# Side-chain changes in an antibody Fv against a CHY-type domain

The site on this CHY-type domain-containing protein, from the Terrabacteria group, poses a mixed chemical problem. Acidic side chains lie among cysteines, nonpolar residues and arginines, largely on loops. A binder has to cover the nonpolar surface while giving the nearby charges either a partner or access to water.

Target sequence: MPKVYGATVDQETRCTHYNTPFDVIAIKFKCCHKYYPCFKCHNESEKHRPKRWHSDEFDERAILCGVCGYEMPIETYMMTESCPECEAHFNNRCKFHYHHYFEI

Starting Fv: VH: QVQLQQSGPRLVRPSQTLSLTCAISGDSDSSSVNFDSWIRQSPSRGLEWLGRTFYARGWKNDYAVSVKSRITVNPDTSRNQFTLQLNSVTPEDTALYYCARKIMTRYQLPSPFVYWGQGTLVTVSS VL: QSALTQPASVSGSPGQSITISCTGTSSDLLLILLVSWYQQHPDKAPKVLLYEVKYRHSGVSSRFSGSKSGNTASLTISGLQAEDQADYHCSSKENPRETVFGGGTKLTVL

The two are predicted to dock like this:
């Protein structure tokens, strides 16, 4: 499992900001290539302005399933509500935060 | 380096249970999730995934729809093994059986079925 | 019938490039994105070449490349060599929990 930075509260990448049973993903930030559970964790830990992944970069493996360690391309993540490998269910409300990570 | 060694009978009579064992040896990263599968191959159906076992929030199984009513895949962590049981076999279950492992680990790309057993040809016949 | 369709056979001459297709039979967009390719020589277990369409497994020659278009993933072998004569299998995930394989493609090097 890649190292996950920020205010994590368990081994499934939940953090102090988002810790429901479905908050099991971490995002690799384009600006620093580090995994954080959410944009708040990134912005609290880093001083640089976050950079977003452009749509021509959505084949980058930038989404981590905290349950099984599968790293998936952004485009794969956007097409599923669960991990393609272990079927752990993702939080459906994460799409409302995509604009923090991805240029849509 | 991970190695998979298969064992089990090569002849099984119709209606009996096919049982195979896959023994795992070599170094593994304790922080990784291992997906351990059984896959069979026949001239008429090619490669056919049968099922898997893995540990993520407890032991879990997934089985192919075609065999779901007849299959069990079990881990045996005390012996570093996993097993296949396929009940009520018919001659159509005659195939070359493989065990295979997928590993999800840090610092490695997602690992498709990289590790395979040597294969066990199982004949189902009277 | 498998969710993935491959041609039964393809052939080529040494030095040529060939392409093997793997076409999904459903509208599931993830089916193609999760395609892996395996090479299998006679009496040997399959050996992984590519995963998730285009990524080469460690140690696999750059002569093997992968791509996708629409509902089809493709394996391309450039600079064909006699040792490339083998069976080639694509695989993917159907309904995330079930792995499926294509029917396989026999490559003959003439």
């Amino acid at each position: 499992m890649p190292k996950v930075y920020g205010a994590t509260v368990d081994q499934e990448t939940r953090c102090t900001h988002y810790n429901t049973p479905f908050d099991v993903i971490a995002i690799k930030f384009k600006c620093c290539h580090k995994y954080y559970p959410c944009f708040k964790c990134h912005n609290e830990s880093e001083k640089h302005r976050p950079k977003r992944w452009h749509s021509d970069e959505f084949d980058e493996r930038a989404i981590l399933c905290g349950v099984c360690g599968y790293e998936m391309p952004i485009e794969t993540y956007m097409m599923t509500e669960s991990c393609p490998e272990c079927e752990a269910h993702f939080n459906n409300r994460c799409k409302f935060h995509y604009h923090h990570y991805f240029e849509i | 380096q991970v190695q998979l060694q298969q064992s089990g009978p090569r002849l099984v009579r119709p209606s009996q249970t096919l049982s195979l064992t896959c023994a795992i040896s070599g170094d593994s990263d304790s922080s990784s999730v291992n997906f351990d599968s059984w896959i069979r191959q026949s001239p008429s159906r090619g490669l056919e995934w049968l099922g898997r076992t893995f540990y993520a929030r407890g032991w879990k199984n997934d089985y192919a729809v075609s065999v779901k009513s007849r299959i069990t895949v079990n881990p045996d962590t005390s012996r570093n093994q996993f097993t296949l049981q396929l009940n009520s076999v018919t001659p159509e279950d005659t195939a070359l059986y493989y065990c295979a492992r997928k590993i999800m680990t840090r610092y490695q790309l997602p690992s498709p079925f990289v590790y395979w057993g040597q294969g066990t040809l199982v004949t189902v016949s009277s | 019938q498998s969710a993935l369709t491959q041609p039964a056979s393809v052939s080529g001459s040494p030095g040529q490039s060939i392409t093997i297709s793997c076409t999904g039979t459903s509208s599931d967009l993830l089916l193609i994105l999760l395609v892996s390719w395996y090479q299998q020589h006679p009496d040997k277990a399959p050996k992984v070449l590519l995963y998730e369409v285009k990524y080469r497994h460690s140690g696999v020659s750059s002569r093997f490349s992968g791509s996708k278009s629409g509902n089809t993933a493709s394996l391309t072998i450039s600079g064909l060599q006699a040792e490339d004569q083998a069976d080639y299998h694509c695989s993917s995930k159907e309904n995330p929990r079930e792995t499926v394989f294509g029917g396989g493609t026999k490559l003959t090097v003439l």

All structures and effects described here are computed predictions, and none has been checked by experiment. Binder residues carry the prefix VH or VL, and unprefixed residues belong to the target. Numbering is sequential along each chain. Each mutant is made from, and compared with, the current lead, initially the starting Fv.

## 1. VH L109S and P110G

In CDR-H3, VH L109 only grazes R61, and VH P110 rests on Y70. Replacing them with serine and glycine is expected to help, and this mutant becomes the current lead. VH S109 packs against E71, while VH G110 makes little contact. A smaller, more flexible segment may fit better, though neither change is tested alone.

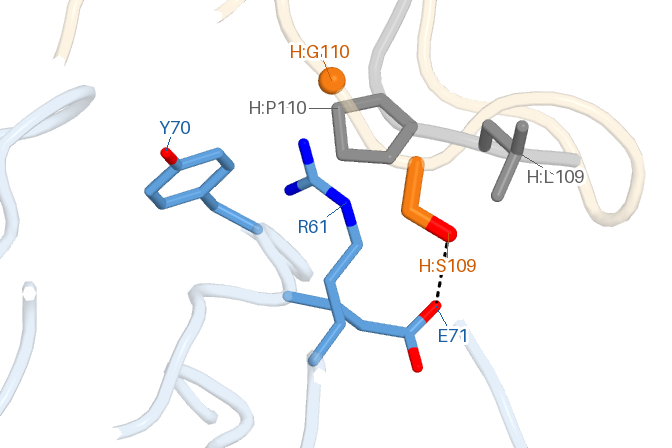
VH L109S and P110G near R61, Y70 and E71, with old side chains gray, new ones orange and target residues blue. These views use one predicted model apiece and draw its polar contacts as dashes; the discussion ignores those that don't recur across predictions.

## 2. VH S109V and VL K54S

VH S109 lies against E71, and VL K54 in CDR-L2 forms a salt bridge with D59. These changes are expected to hurt badly. No reliable pose emerges, so the cause is uncertain: serine cannot keep the salt bridge, and branched valine may crowd CDR-H3.

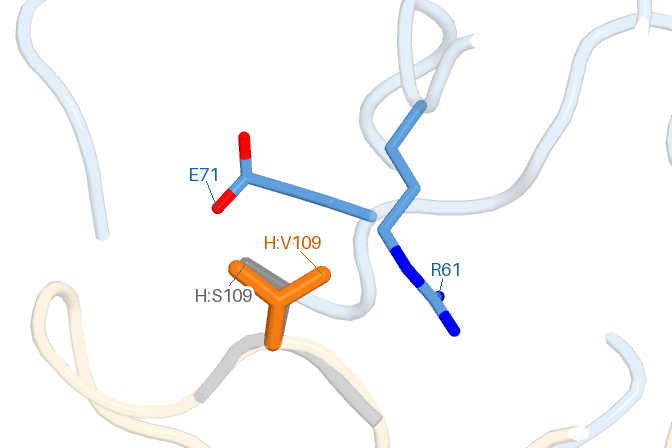
VH S109V with target R61 and E71.

## 3. VH K102A and VL L34W

VH K102 in CDR-H3 pairs with E85, while VL L34 in CDR-L1 sits against P84. Alanine and tryptophan here are expected to hurt severely, and the complex cannot be modelled with confidence. Removing a countercharge for E85, forcing a large ring against P84, or both could be responsible.

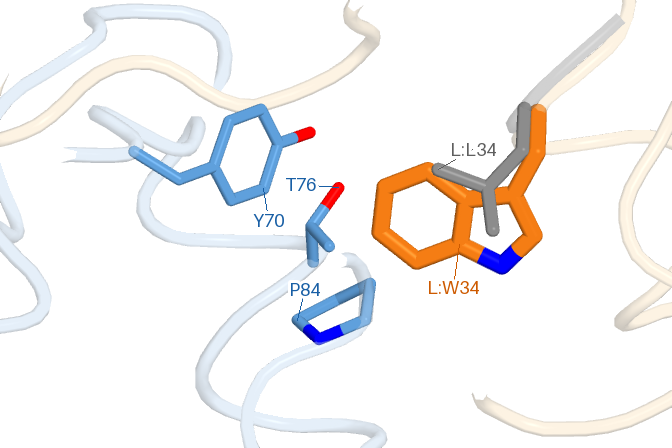
VL L34W, overlaid on the current lead's pose, with Y70, T76 and P84.

## 4. VH S109R and VL R97Y

VH S109 contacts E71, and VL R97 in CDR-L3 holds E87 through a salt bridge and a backbone hydrogen bond. The mutant is expected to hurt. VH R109 gains a salt bridge with E71 but approaches the positive K28, and VL Y97 keeps only packing against E87. Repulsion or poorly accommodated bulk may outweigh the new ion pair.

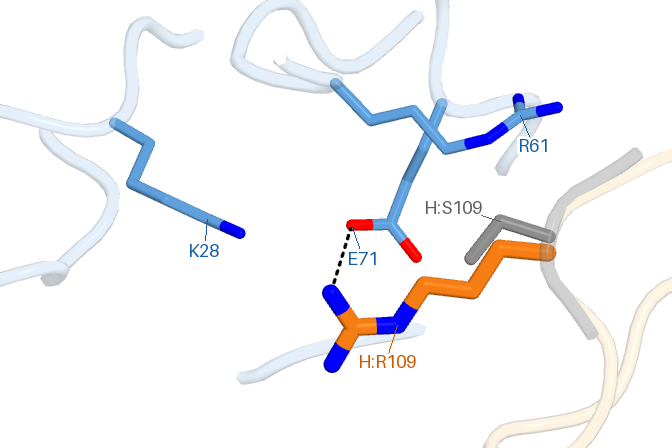
VH S109R among target K28, R61 and E71.

## 5. VH K102R, M104V and S111T

All three CDR-H3 residues meet E85: VH K102 by a salt bridge, VH S111 by a hydrogen bond, and VH M104 by packing that extends to Y70. Together, the changes are expected to hurt. Both polar links survive, but VH V104 touches G69 instead, and the VL R97 salt bridge disappears. Valine may be too short to cover Y70.

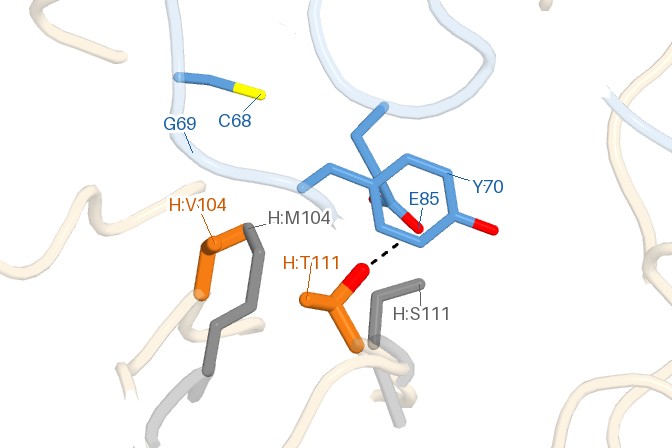
VH M104V and S111T with C68, G69, Y70 and E85.

## 6. VH A56T and Y107D

VH A56 in CDR-H2 scarcely reaches V67, and VH Y107 in CDR-H3 has no stable target contact. This pair is expected to help, and both changes enter the current lead. VH T56 packs against V67 and C68, plausibly filling space that alanine leaves open. VH D107 still lacks a stable contact, so its contribution is unclear.

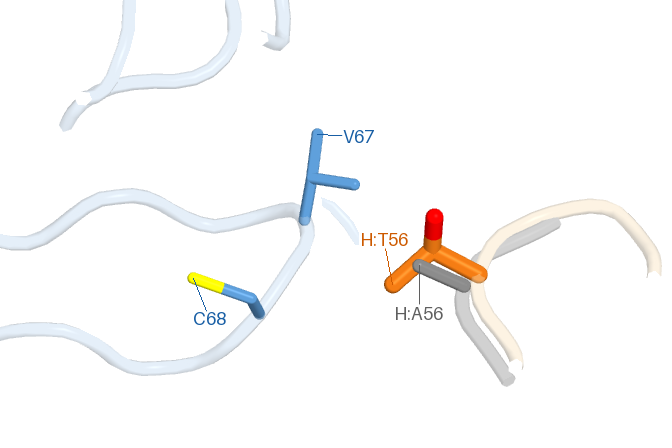
VH A56T beside target V67 and C68.

## 7. VL E52W and Y55D

In CDR-L2, VL E52 pairs with R61 and hydrogen-bonds to Y70, while VL Y55 lies on R61 and bonds to the D59 backbone. The substitutions are expected to hurt. VL W52 spreads over R61, E71, M72 and P73, and VL D55 takes over the salt bridge, but VH F54 and VL L30 lose their contacts with C86 and M79, respectively. The large ring may shift the Fv.

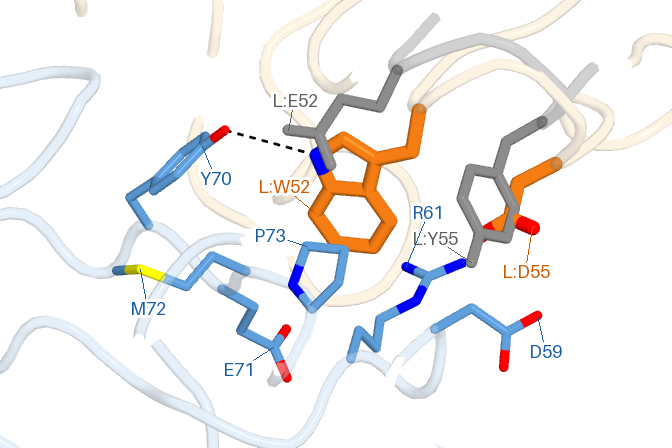
VL E52W and Y55D with D59, R61 and Y70 through P73.

## 8. VH M104I and VL D28N

VH M104 touches G69, Y70 and E85, whereas VL D28 in CDR-L1 makes no lasting contact. The combination is expected to be roughly neutral and is not retained. VH I104 keeps G69 and Y70 and exchanges E85 for C68. VH R52 gains a salt bridge with E87 as VL L30 leaves M79, so gains and losses may cancel.

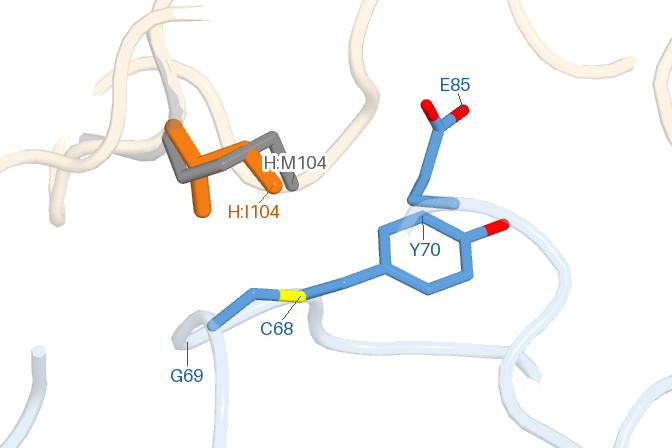
VH M104I with C68, G69, Y70 and E85.

## 9. VH S32D and G110L

VH S32 in CDR-H1 brushes M1, and VH G110 lightly touches R61 and Y70. Enlarging both is expected to hurt. VH D32 hydrogen-bonds to the M1 backbone and VH L110 packs against Y70, while VL L30 loses M79. The added contacts do not explain the result; the loop may need glycine's backbone freedom.

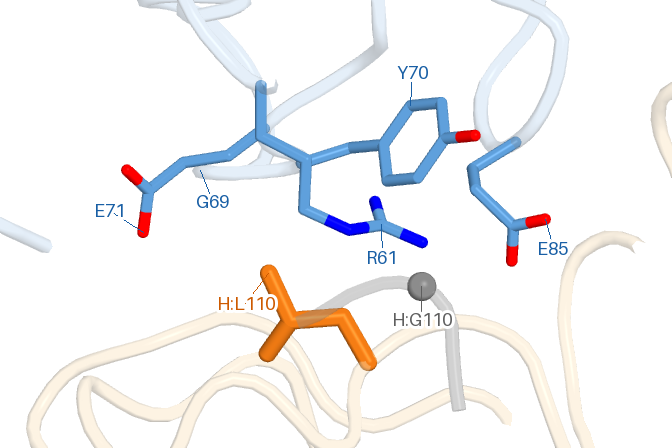
VH G110L near R61, G69, Y70, E71 and E85.

## 10. VL Y55R and R97S

VL Y55 contacts R61 and the D59 backbone, and VL R97 forms a salt bridge with E87. The two changes are expected to help and are carried forward. VL R55 keeps the tyrosine's contacts despite sharing the charge of R61, while VL S97 hardly reaches E87. These contacts offer no clear reason for the gain, but the lost salt bridge appears dispensable.

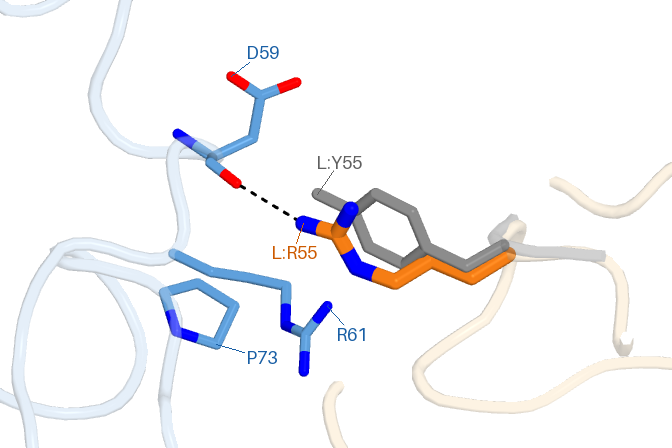
VL Y55R with target D59, R61 and P73.

## 11. VH F35I and VL K93V

VH F35 in CDR-H1 covers C68, E85 and C86, and VL K93 in CDR-L3 hydrogen-bonds to the P84 backbone. Branched aliphatic replacements are expected to hurt greatly. Without a dependable pose, the loss of aromatic packing and the loss of lysine's amino group both remain possible causes.

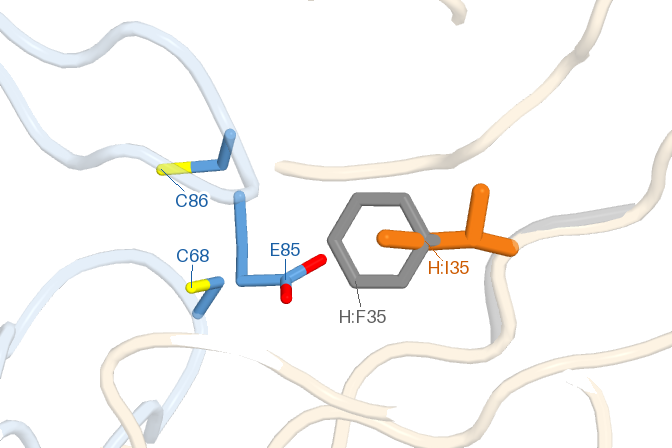
VH F35I, placed on the current lead's pose, with C68, E85 and C86.

## 12. VH R57H and VL S97Y

VH R57 in CDR-H2 pairs with E12 close to R14, and VL S97 only skims E87. This mutant is expected to hurt. VH H57 hydrogen-bonds to E12 without a salt bridge, and VL Y97 takes the place of VL P96 against E87. The lost charge pairing may matter, although VL Y97 also appears in the unfavorable mutant 4.

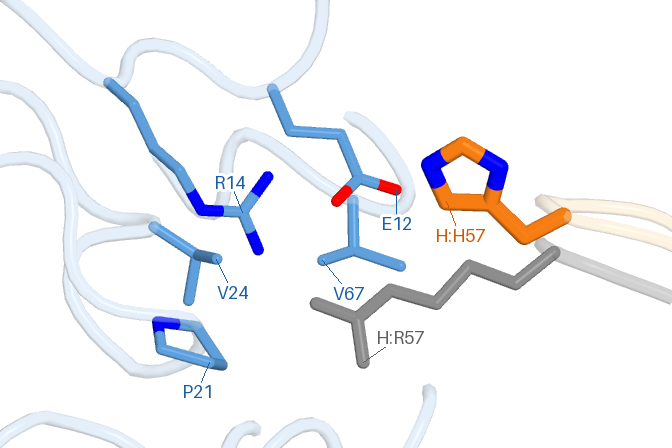
VH R57H with E12, R14, P21, V24 and V67.

## 13. VH F35K, VH G110E and VL L33Y

VH F35 lies over C68, E85 and C86; VH G110 grazes R61, Y70 and E85; and VL L33 in CDR-L1 contacts E75 and M79. The set is expected to hurt substantially, and no trustworthy pose results. Lysine on the cysteine patch, glutamate near E85 and a bulkier ring against the helix are all plausible liabilities.

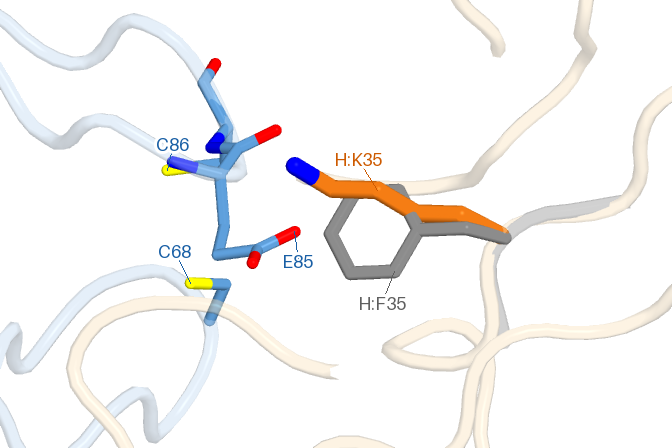
VH F35K, superimposed on the current lead's pose, with C68, E85 and C86.

## 14. VH F54Y and T56V

In CDR-H2, VH F54 rests on C86 and VH T56 on V67. These conservative changes are expected to hurt. VH Y54 adds a hydrogen bond to the C86 backbone and VH V56 reaches C68, while VL P96 loses E87. The contacts give no clear explanation, though removing water from the new hydroxyl could be costly.

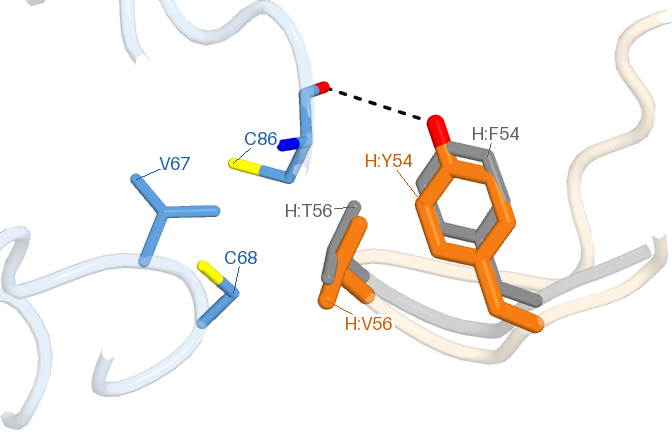
VH F54Y and T56V beside V67, C68 and C86.

## 15. VH S31F, R57Y and M104Y

VH S31 in CDR-H1 has no persistent contact, VH R57 pairs with E12, and VH M104 packs against C68, Y70 and E85. Introducing three aromatic rings is expected to hurt sharply. VH F31 just reaches M1, VH Y57 replaces the salt bridge with a hydrogen bond, and VH Y104 sits on G69 and Y70. Hydrogen bonds to the E71 and P84 backbones vanish, suggesting that added bulk displaces neighboring loops.

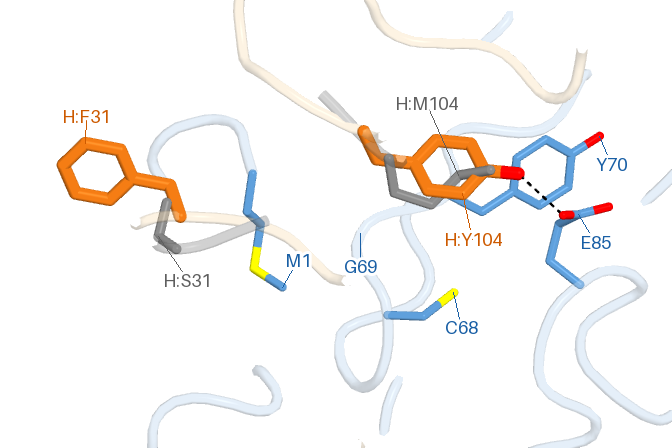
VH S31F and M104Y with M1, C68, G69, Y70 and E85.

## 16. VH T56V, VH M104I and VL E52Q

VH T56 touches V67, and VH M104 meets C68, Y70 and E85. VL E52 pairs with R61 and contacts Y70 and P73. The three changes are expected to help, and all join the current lead. VH V56 packs against C86, VH I104 covers C68 through Y70, and VH R52 gains a salt bridge with E85. VL Q52 gives up its ion pair but hydrogen-bonds to Y70 and the E71 backbone. Glutamine's ability to donate a hydrogen bond may contribute, although its effect is not isolated.

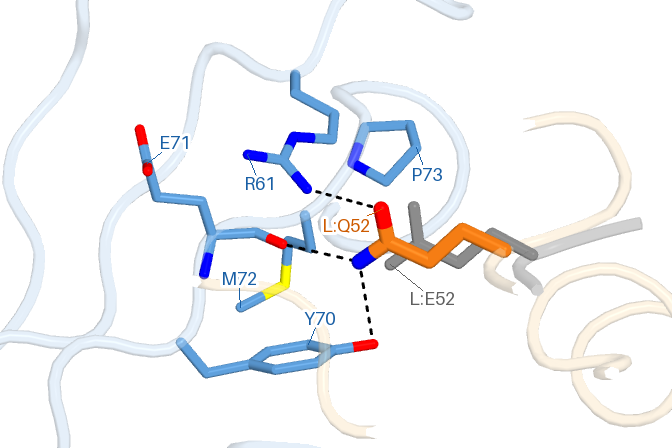
VL E52Q with R61 and Y70 through P73.

## What the target wants from a binder

Mutant 16 is the best design overall and is predicted to be far better than the start. It carries VH A56V, M104I, Y107D, L109S and P110G, with VL E52Q, Y55R and R97S.

Final Fv: VH: QVQLQQSGPRLVRPSQTLSLTCAISGDSDSSSVNFDSWIRQSPSRGLEWLGRTFYVRGWKNDYAVSVKSRITVNPDTSRNQFTLQLNSVTPEDTALYYCARKIITRDQSGSPFVYWGQGTLVTVSS VL: QSALTQPASVSGSPGQSITISCTGTSSDLLLILLVSWYQQHPDKAPKVLLYQVKRRHSGVSSRFSGSKSGNTASLTISGLQAEDQADYHCSSKENPSETVFGGGTKLTVL

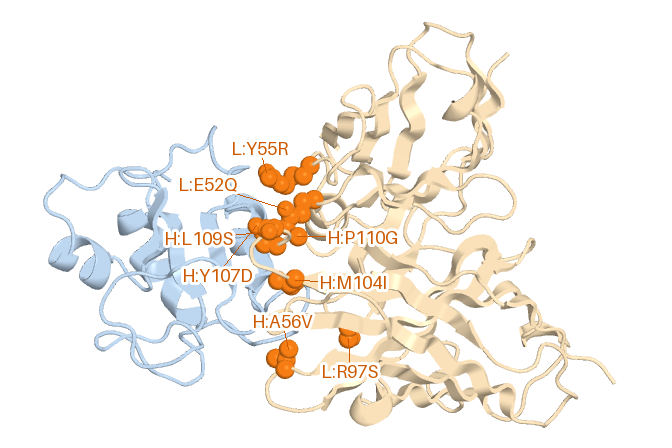
The final complex, with the target pale blue, the binder pale orange and side chains that differ from the start as orange spheres.

The predictions favor positive and polar partners for the target's acids. E85 is central, met by VH R52, VH K102, VH S111 and VL K93. Further out, VH R57 pairs with E12, VL K54 with D59 and framework residue VL K68 with E75.

They also favor closely fitted nonpolar cover. Phenylalanines at VH 35 and 54 and aliphatic residues at VH 33, 56 and 104 cover the patch around C68, Y70 and C86, while the CDR-L1 leucines meet M79 and P84. Beside Y70 and E71, the preferred combination is serine at VH 109, glycine at VH 110 and glutamine at VL 52.

Designs fare worse when they remove the charge at VH 57, VH 102, VL 54 or VL 93, replace VH F35, enlarge VH 109 or 110, or put large rings at VH 104 or VL 34, 52 or 97. Because every mutant combines changes, these single-position preferences are inferences. An extra contact or salt bridge does not by itself signal better predicted binding.